Substitutions in a minibinder against a DinB-like protein

The target is a DinB-like domain-containing protein from Bacillaceae.

Target sequence: MNQLEESRLMVDWVEQLNEVKEELFFMPIQEGKCSPAEIFAHLTAWDQYTLEQHFESIGEGMVQFDPFPDFDSFNAKAAAQARNGADKSQLIREFMETRLRIIQYVESMPEEKRKQSFWIGSHRFTIESYIEDFLEHDRHHRKQIDKAVGIEEM

Starting binder sequence: FTAFENLARKLYMLNALFSGFADEEIIEKMERVVEKLERLVPSMTEEEKEIFKDNLRDYRKIAAR

The predicted pose of the binder on its target:
């Protein structure tokens, strides 16, 4: 399965979460852990960041980027936004819209461009390795949410 | 890309994406990546260590957490 195909399947899976009860979507997946809502706000925040800061600039020819923001602050802010008034449908829609924009952007790239190097701080990436890192992130959180909410779609 | 670059990048990404969201599986995965990096660093030349000094700093900082 190619990377963009898998990313589209992630969007399909996320759409199915509209069937999860609102209460369950906002309950911690395990005591002391984040909720599905917090996870989606977190996923969307990273997708928005990568689209706005990296993908669009790479398309314009930029190859060197600043290090990621402070991880703890960035992730905590995203989680807090989910707790402070988002509803389930909005969180799901924002993820789906943002991810589809990323998929479309990458689909429009020449294949050669996907293999070209860029740097975030000192760390060297290609579009392909960057997408793969986020797909691994998707797989892990999908597994956590599926276990917590009991949706069988694998 | 060298094995060091790939592993250092992987650790950087795991730390960034999972900080505050890591479960035991992610923590174990990060630990295994750190172990692989620790085995690679002794084989690096002094030139490589200078080229990748910021990557080395990043991995050691993450490993210390």
């Amino acid at each position: 399965m190619n990377q963009l195909e898998e990313s589209r399947l992630m969007v399909d899976w996320v759409e199915q979460l509209n069937e999860v009860k609102e209460e369950l979507f906002f309950m911690p997946i395990q005591e002391g852990k984040c909720s599905p809502a917090e996870i989606f706000a977190h996923l969307t925040a990273w997708d928005q960041y990568t689209l706005e800061q990296h993908f669009e600039s790479i398309g314009e020819g930029m190859v060197q980027f600043d290090p990621f923001p402070d991880f703890d602050s960035f992730n905590a802010k995203a989680a807090a936004q989910a707790r402070n008034g988002a509803d389930k449908s909005q969180l799901i829609r924002e993820f789906m819209e943002t991810r589809l924009r990323i998929i479309q952007y990458v689909e429009s790239m020449p294949e050669e461009k996907r293999k070209q190097s860029f740097w975030i701080g000192s760390h060297r990436f290609t579009i392909e390795s960057y997408i793969e890192d986020f797909l691994e992130h998707d797989r892990h959180h999908r597994k956590q949410i599926d276990k917590a909410v009991g949706i069988e779609e694998m | 890309f060298t094995a060091f670059e790939n592993l250092a990048r992987k650790l950087y990404m795991l730390n960034a994406l999972f900080s505050g969201f890591a479960d035991e599986e992610i923590i174990e995965k990060m630990e295994r990546v750190v172990e692989k990096l620790e085995r690679l660093v002794p084989s690096m030349t002094e030139e490589e260590k200078e080229i990748f000094k910021d990557n080395l700093r990043d991995y050691r900082k993450i490993a210390a957490r």

All structures and binding outcomes described here are computed, and none comes from an experiment.

For the F21Y+A22R+V41E mutant, the predicted strength of binding grows relative to the starting design. Binder Y21 keeps the old ring's contacts with target C34, H42 and N75 but leaves I39 and H141. Position 22 still only grazes target K33, and position 41 makes no steady contact. Elsewhere, binder I51 settles against target S122 and H123. These shifts do not clearly explain the gain. All three substitutions are carried forward, making this mutant the reference, the best design so far.

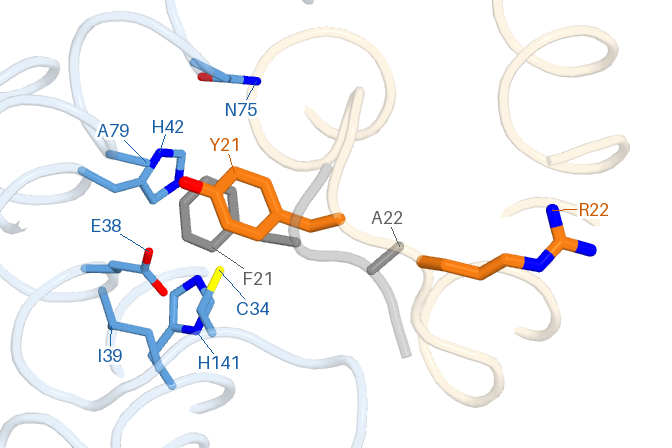
F21Y and A22R near target C34, H42 and N75, with old side chains in gray, new ones in orange and target residues in blue. Dashes in these pictures mark polar contacts in a single prediction; a bond that most other predictions lack is treated as absent in the text.

M13K+S19L+E25N in the binder is expected to lower affinity sharply. Binder M13 lies among target F68, F125, Y130, D133 and F134, whereas lysine reaches only F68 and D133, and its charge probably suits this largely aromatic pocket poorly. Binder L19 gives up the serine's hydrogen bonds to target D72 and N75, and N25 loses the salt bridge to target K143. The reference stands.

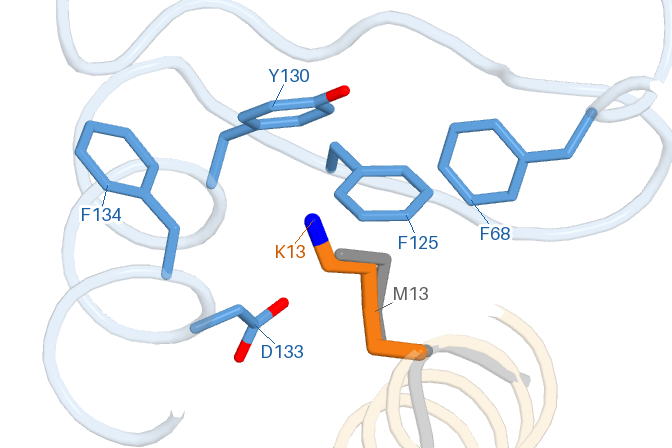
M13K beside target F68, F125, Y130, D133 and F134.

With L17I+Y21E+R65Y, modelled binding worsens greatly. Binder L17 touches target W46, F134 and H137, and its backbone hydrogen-bonds to H42. Isoleucine, which branches closer to the backbone, keeps only F134 and H137. Binder E21 trades the ring's broad contact for a hydrogen bond to target H141, while position 65 stays clear of the target. Poorer packing at 17 and 21 is the likely cost, and the mutant is discarded.

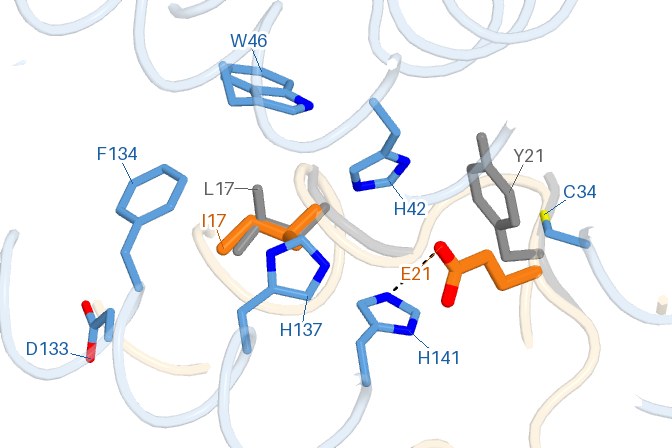
L17I and Y21E with target H42, W46, F134, H137 and H141.

Should F1L+K10R+R65K be adopted, the target is predicted to be held about equally tightly. Binder L1 keeps target R124 but loses F125 and T126. R10 preserves the binder's salt bridge to target E136, and K65 adds one to target D72. Either these changes matter little or they offset one another. The reference is unchanged.

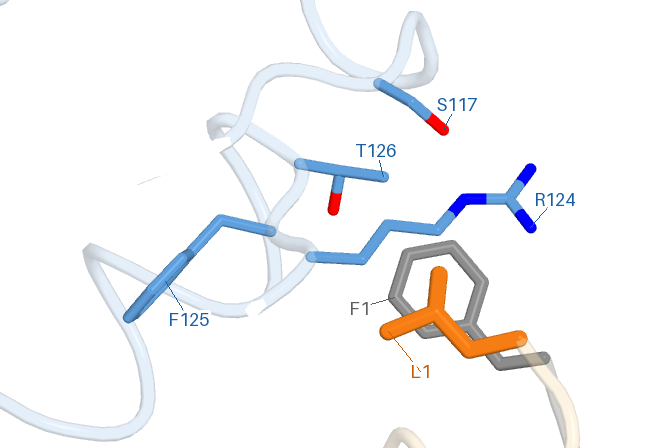
F1L beside target R124, F125 and T126.

F1D+Y21M+N55E is likely, relative to the reference, to be detrimental to binding. Binder D1 forms a salt bridge with target R124 but leaves F125 and T126, and E55 retains the hydrogen bond to target H123. Binder M21 abandons target C34, H42 and N75 for H140 and H141, while binder Y12 and N15 slip off target F71. The new charge pair apparently cannot repay the lost aromatic packing, and nothing is kept.

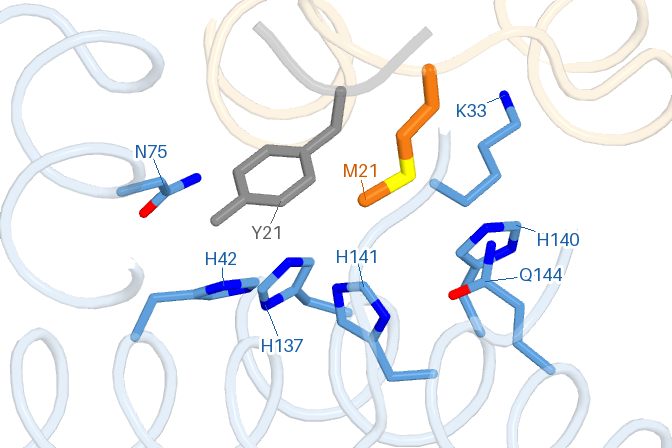
Y21M among target H42, N75, H140 and H141.

The computed consequence of D23E+I26K+N55D is greatly weakened binding. In the reference, binder D23 hydrogen-bonds to target H140 and Q144, I26 rests against H140, and N55 hydrogen-bonds to target H123. The mutant cannot be placed reliably, so its contacts are unknown. A longer acid and a new charge may disturb the fit around H140, but that is conjecture. The reference stays.

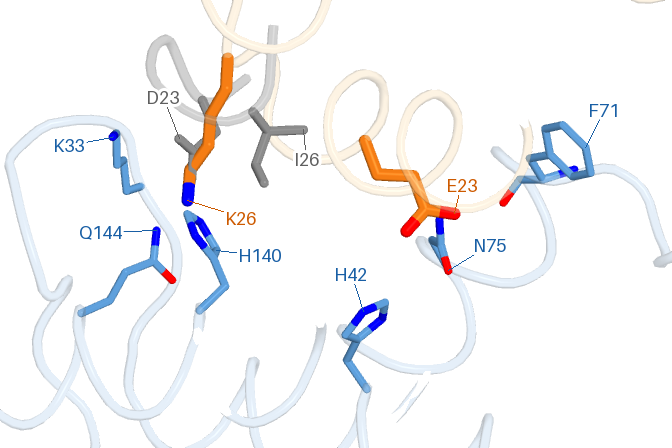
D23E and I26K near target H140 and Q144, with the mutant laid onto the earlier design's pose.

For the E5D+A16G+F18W mutant, the predicted strength of binding shrinks. Binder D5 still pairs with target R124. The small A16 fits against target W46, F68 and F71, and glycine, which lacks its methyl group and tends to loosen helices, makes only glancing contact. Binder W18 leaves target H137 and H140, instead making a backbone hydrogen bond to N75. This part of the first helix seems to seat less well, and the mutant is dropped.

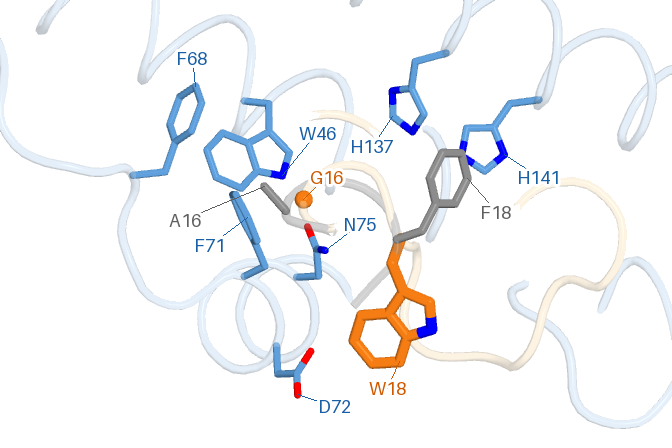
A16G and F18W with target W46, F68, F71, N75 and H137.

F18I+R22A+I26L in the binder is expected to lower affinity. Where binder F18 lies against target H137 and H140, isoleucine merely brushes H137. Binder A22 gains a backbone hydrogen bond to target K33, and L26 maintains contact with target H140. The histidines plausibly prefer a flat phenyl ring, although binder Y12 and N15 also lose target F71. The reference is retained.

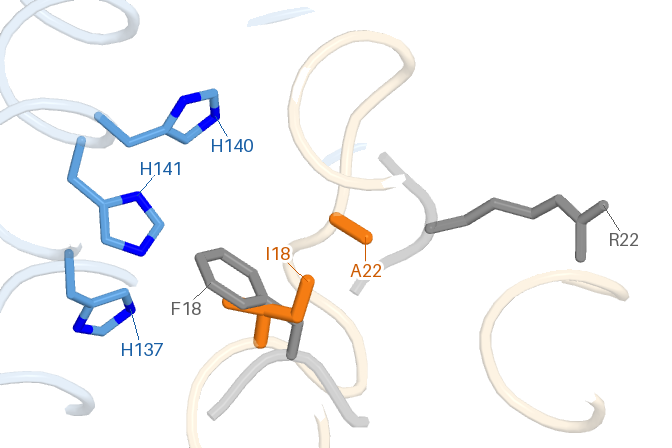
F18I and R22A with target H137, H140 and H141.

Under E5D+I26L+N55W, modelled binding worsens greatly. Binder D5 keeps the salt bridge to target R124, but L26 now scarcely reaches target H140. The bulky W55 hydrogen-bonds to target H123 and leans on both it and F71, while binder I51 loses H123 and binder D58 loses F71. Tryptophan may be displacing its neighbors, though the contacts hardly explain so large a fall. None of these is adopted.

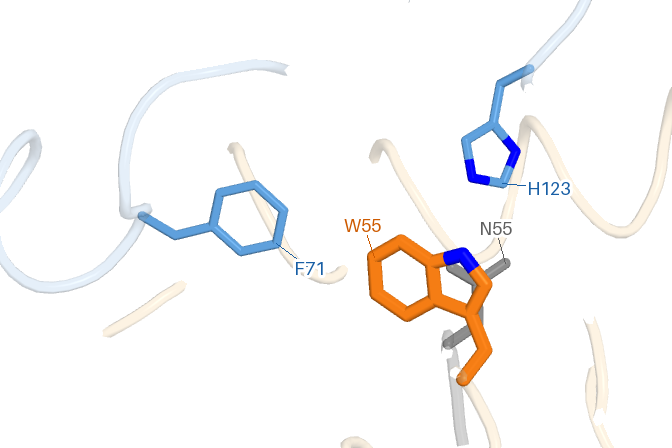
N55W beside target F71 and H123.

Should E5K+A16P+D23G be adopted, the target is predicted to be held far more weakly. Binder K5 puts a positive charge beside target R124, replacing attraction with repulsion. P16 retains only target F71, and proline, having no amide hydrogen, is liable to distort the helix. Binder G23 forfeits the hydrogen bonds to target H140 and Q144. Each could contribute, and the reference stands.

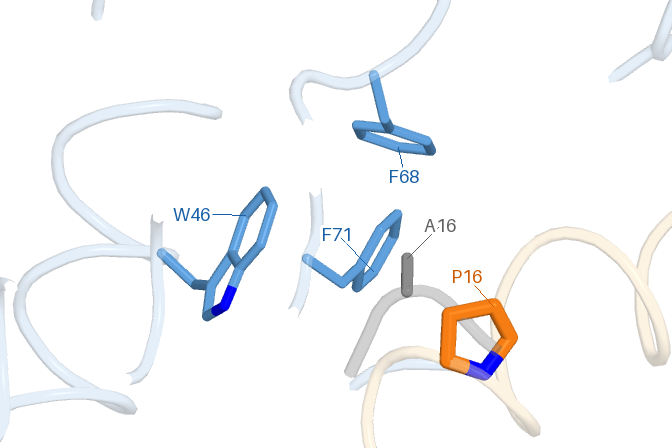
A16P beside target W46, F68 and F71.

E5A+Y12L+I51N is likely to be highly detrimental to binding, and the model finds no dependable arrangement for the pair. In the reference, binder E5 pairs with target R124, and I51 touches target S122 and H123. Binder Y12 nestles among target F68, F71 and H123 and hydrogen-bonds to the F68 backbone. The replacements remove a charge, a nonpolar side chain and a hydroxyl-bearing ring together, so blame cannot be apportioned. The mutant is set aside.

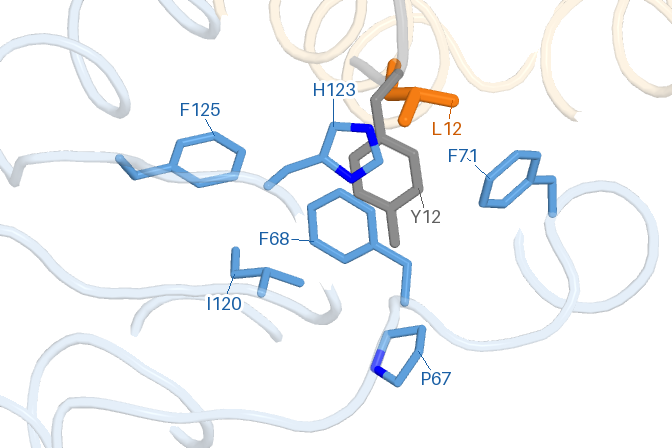
Y12L near target F68, F71 and H123, with the mutant laid onto the earlier design's pose.

The computed consequence of F1M+R22A+R65K is strengthened binding. Binder M1 touches only target R124, and A22, restored to its starting identity, grazes target K33 as arginine did. Binder K65 forms a salt bridge with target D72, and Y21 regains target H141. The bridge may help, but it also appeared in the neutral F1L+K10R+R65K mutant, so it cannot take the credit alone. All three substitutions enter the new reference.

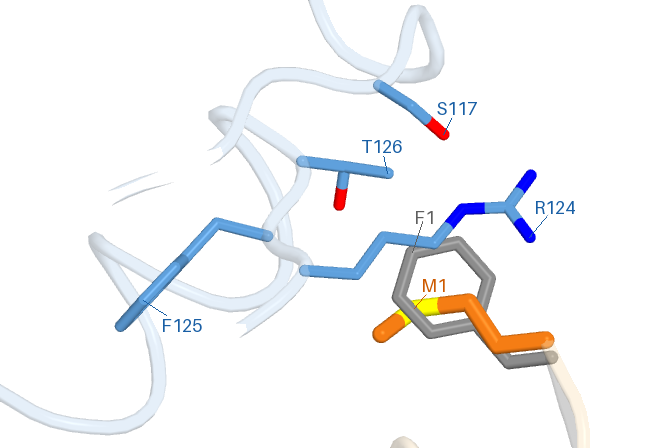
F1M beside target R124, F125 and T126.

For the Y12F+L17F+F18K mutant, the predicted strength of binding shrinks drastically. Binder F12 keeps the ring contacts but has no hydroxyl for the target F68 backbone. The larger F17 loses target W46 and H42, and K18 leaves target H137 and H140 to pair with D72. Binder A16 also comes away from target W46 and F68, suggesting that the helix no longer sits snugly. The reference is unchanged.

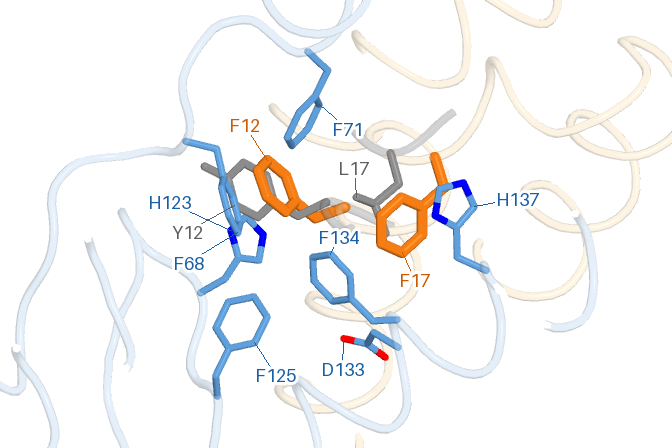
Y12F and L17F with target F68, F71, F134 and H137.

K10R+Y21F+E25Q in the binder is expected to leave affinity essentially intact. Binder R10 again pairs with target E136. F21 keeps all the tyrosine's partners and adds target I39, so the ring seems to matter more than its hydroxyl. Binder Q25 loses the salt bridge to target K143, which may be dispensable or offset by a new one between binder K29 and target E136. With no clear gain, the reference stays.

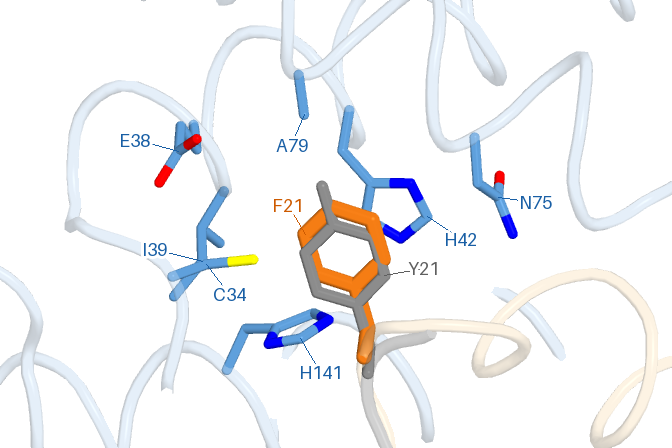
Y21F among target C34, I39, H42, N75 and H141.

With R9Y+K10N+L17D, modelled binding worsens greatly. Binder Y9 hydrogen-bonds to target S129, but the salt bridges from binder positions 9 and 10 to target D133 and E136 disappear. Binder D17 hydrogen-bonds to target H137, yet loses W46 and F134 and brings a negative charge close to D133. The binder now offers an acid to an acidic surface while withdrawing its positive charges, a probable mismatch. The mutant is rejected.

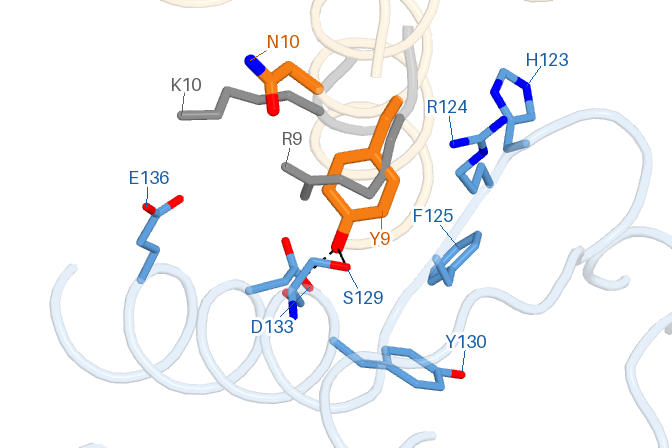
R9Y and K10N with target F125, S129, D133 and E136.

Should E5Q+R9S+Y12N be adopted, the target is predicted to be held more weakly. Binder Q5 touches target R124 without a salt bridge, and S9 exchanges its bridge to target D133 for a hydrogen bond to the R124 backbone. Binder N12 loses target F71 and the hydrogen bond to the F68 backbone. Neutral polar groups appear to be poor stand-ins for these charges and this ring, and the reference is kept.

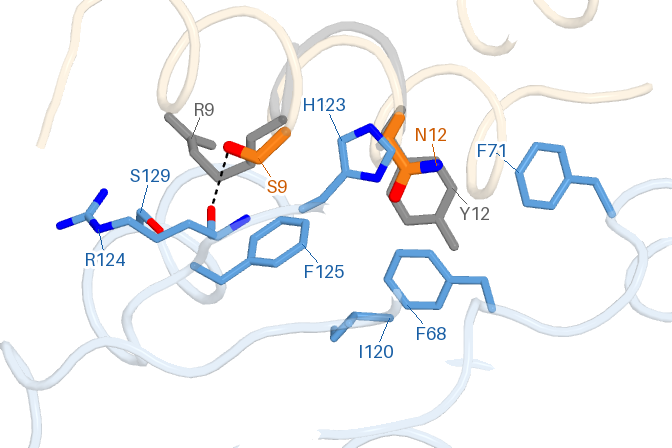
Y12N and R9S with target F68, F71, H123, R124 and F125.

L7A+A63L+K65R is likely, relative to the reference, to be neutral for binding. Binder positions 7 and 63 make no steady contact before or after. R65 pairs with target D72 just as lysine does, suggesting that either positive side chain can serve here. The substitutions are not carried forward.

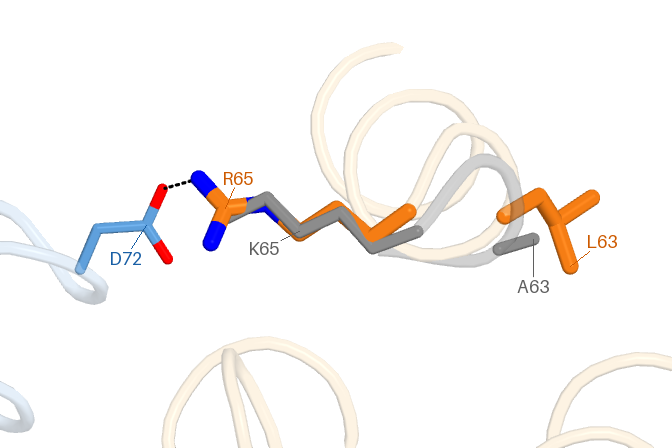
K65R and A63L with target D72.

The computed consequence of R9K+Y12F+N55M is weakened binding. Binder K9 preserves the salt bridge to target D133 but loses S129. F12 extends its contacts to target I120 and F125 while giving up the hydrogen bond to the F68 backbone. M55 touches target H123 without hydrogen-bonding to it, and binder I51 loses H123. Extra nonpolar contact apparently fails to replace these directional bonds, so the reference stands.

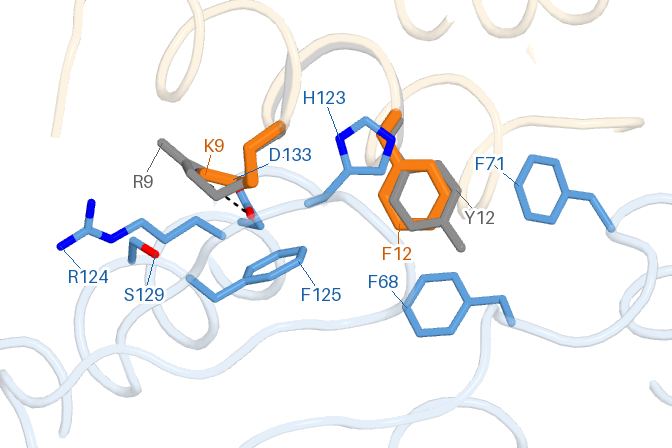
Y12F and R9K with target F68, F71, H123, F125 and D133.

The best design overall is therefore the reference established by F1M+R22A+R65K. It differs from the start by F1M+F21Y+V41E+R65K and is predicted to bind far better, with a confidently modelled interface.

Final binder sequence: MTAFENLARKLYMLNALFSGYADEEIIEKMERVVEKLERLEPSMTEEEKEIFKDNLRDYRKIAAK

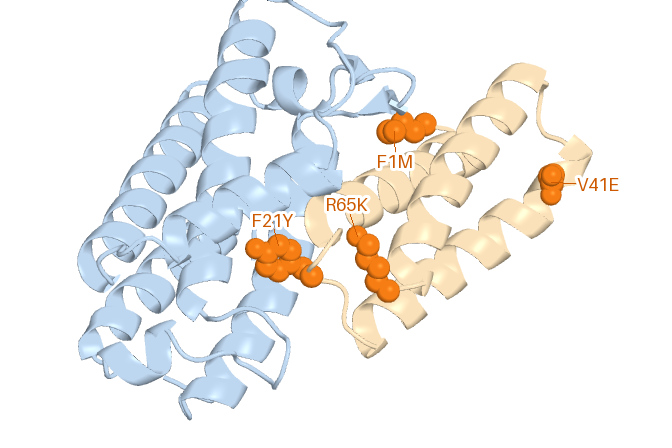
The whole final complex, with the target in pale blue, the binder in pale orange and side chains that differ from the start as orange spheres.

Because every mutant combines substitutions, preferences at single positions remain inferences. The predictions favor a closely fitted first helix, with binder M13, A16 and L17 supplying flexible, small and medium nonpolar side chains, respectively, to the surface formed by target W46, F68, F71, F125, Y130 and F134. They favor tyrosine at binder position 12, whose hydroxyl can reach the target F68 backbone, phenylalanine at 18 against target H137 and H140, and either ring at 21 beside target C34, H42 and N75.

Around this core, the predictions favor complementary charges: binder E5 opposite target R124, R9 opposite D133, and lysine or arginine at 10 and 65 opposite E136 and D72. Short polar side chains complete the fit, with binder S19 bonding to target D72, D23 to H140 and Q144, and N55 to H123. Binder positions 7, 25 and 63 appear more forgiving. The changes to avoid, by these predictions, are charges in the nonpolar core, like charges beside target R124 or D133, glycine or proline at binder position 16, reshaping L17, and trading established rings or hydrogen bonds for new contacts elsewhere.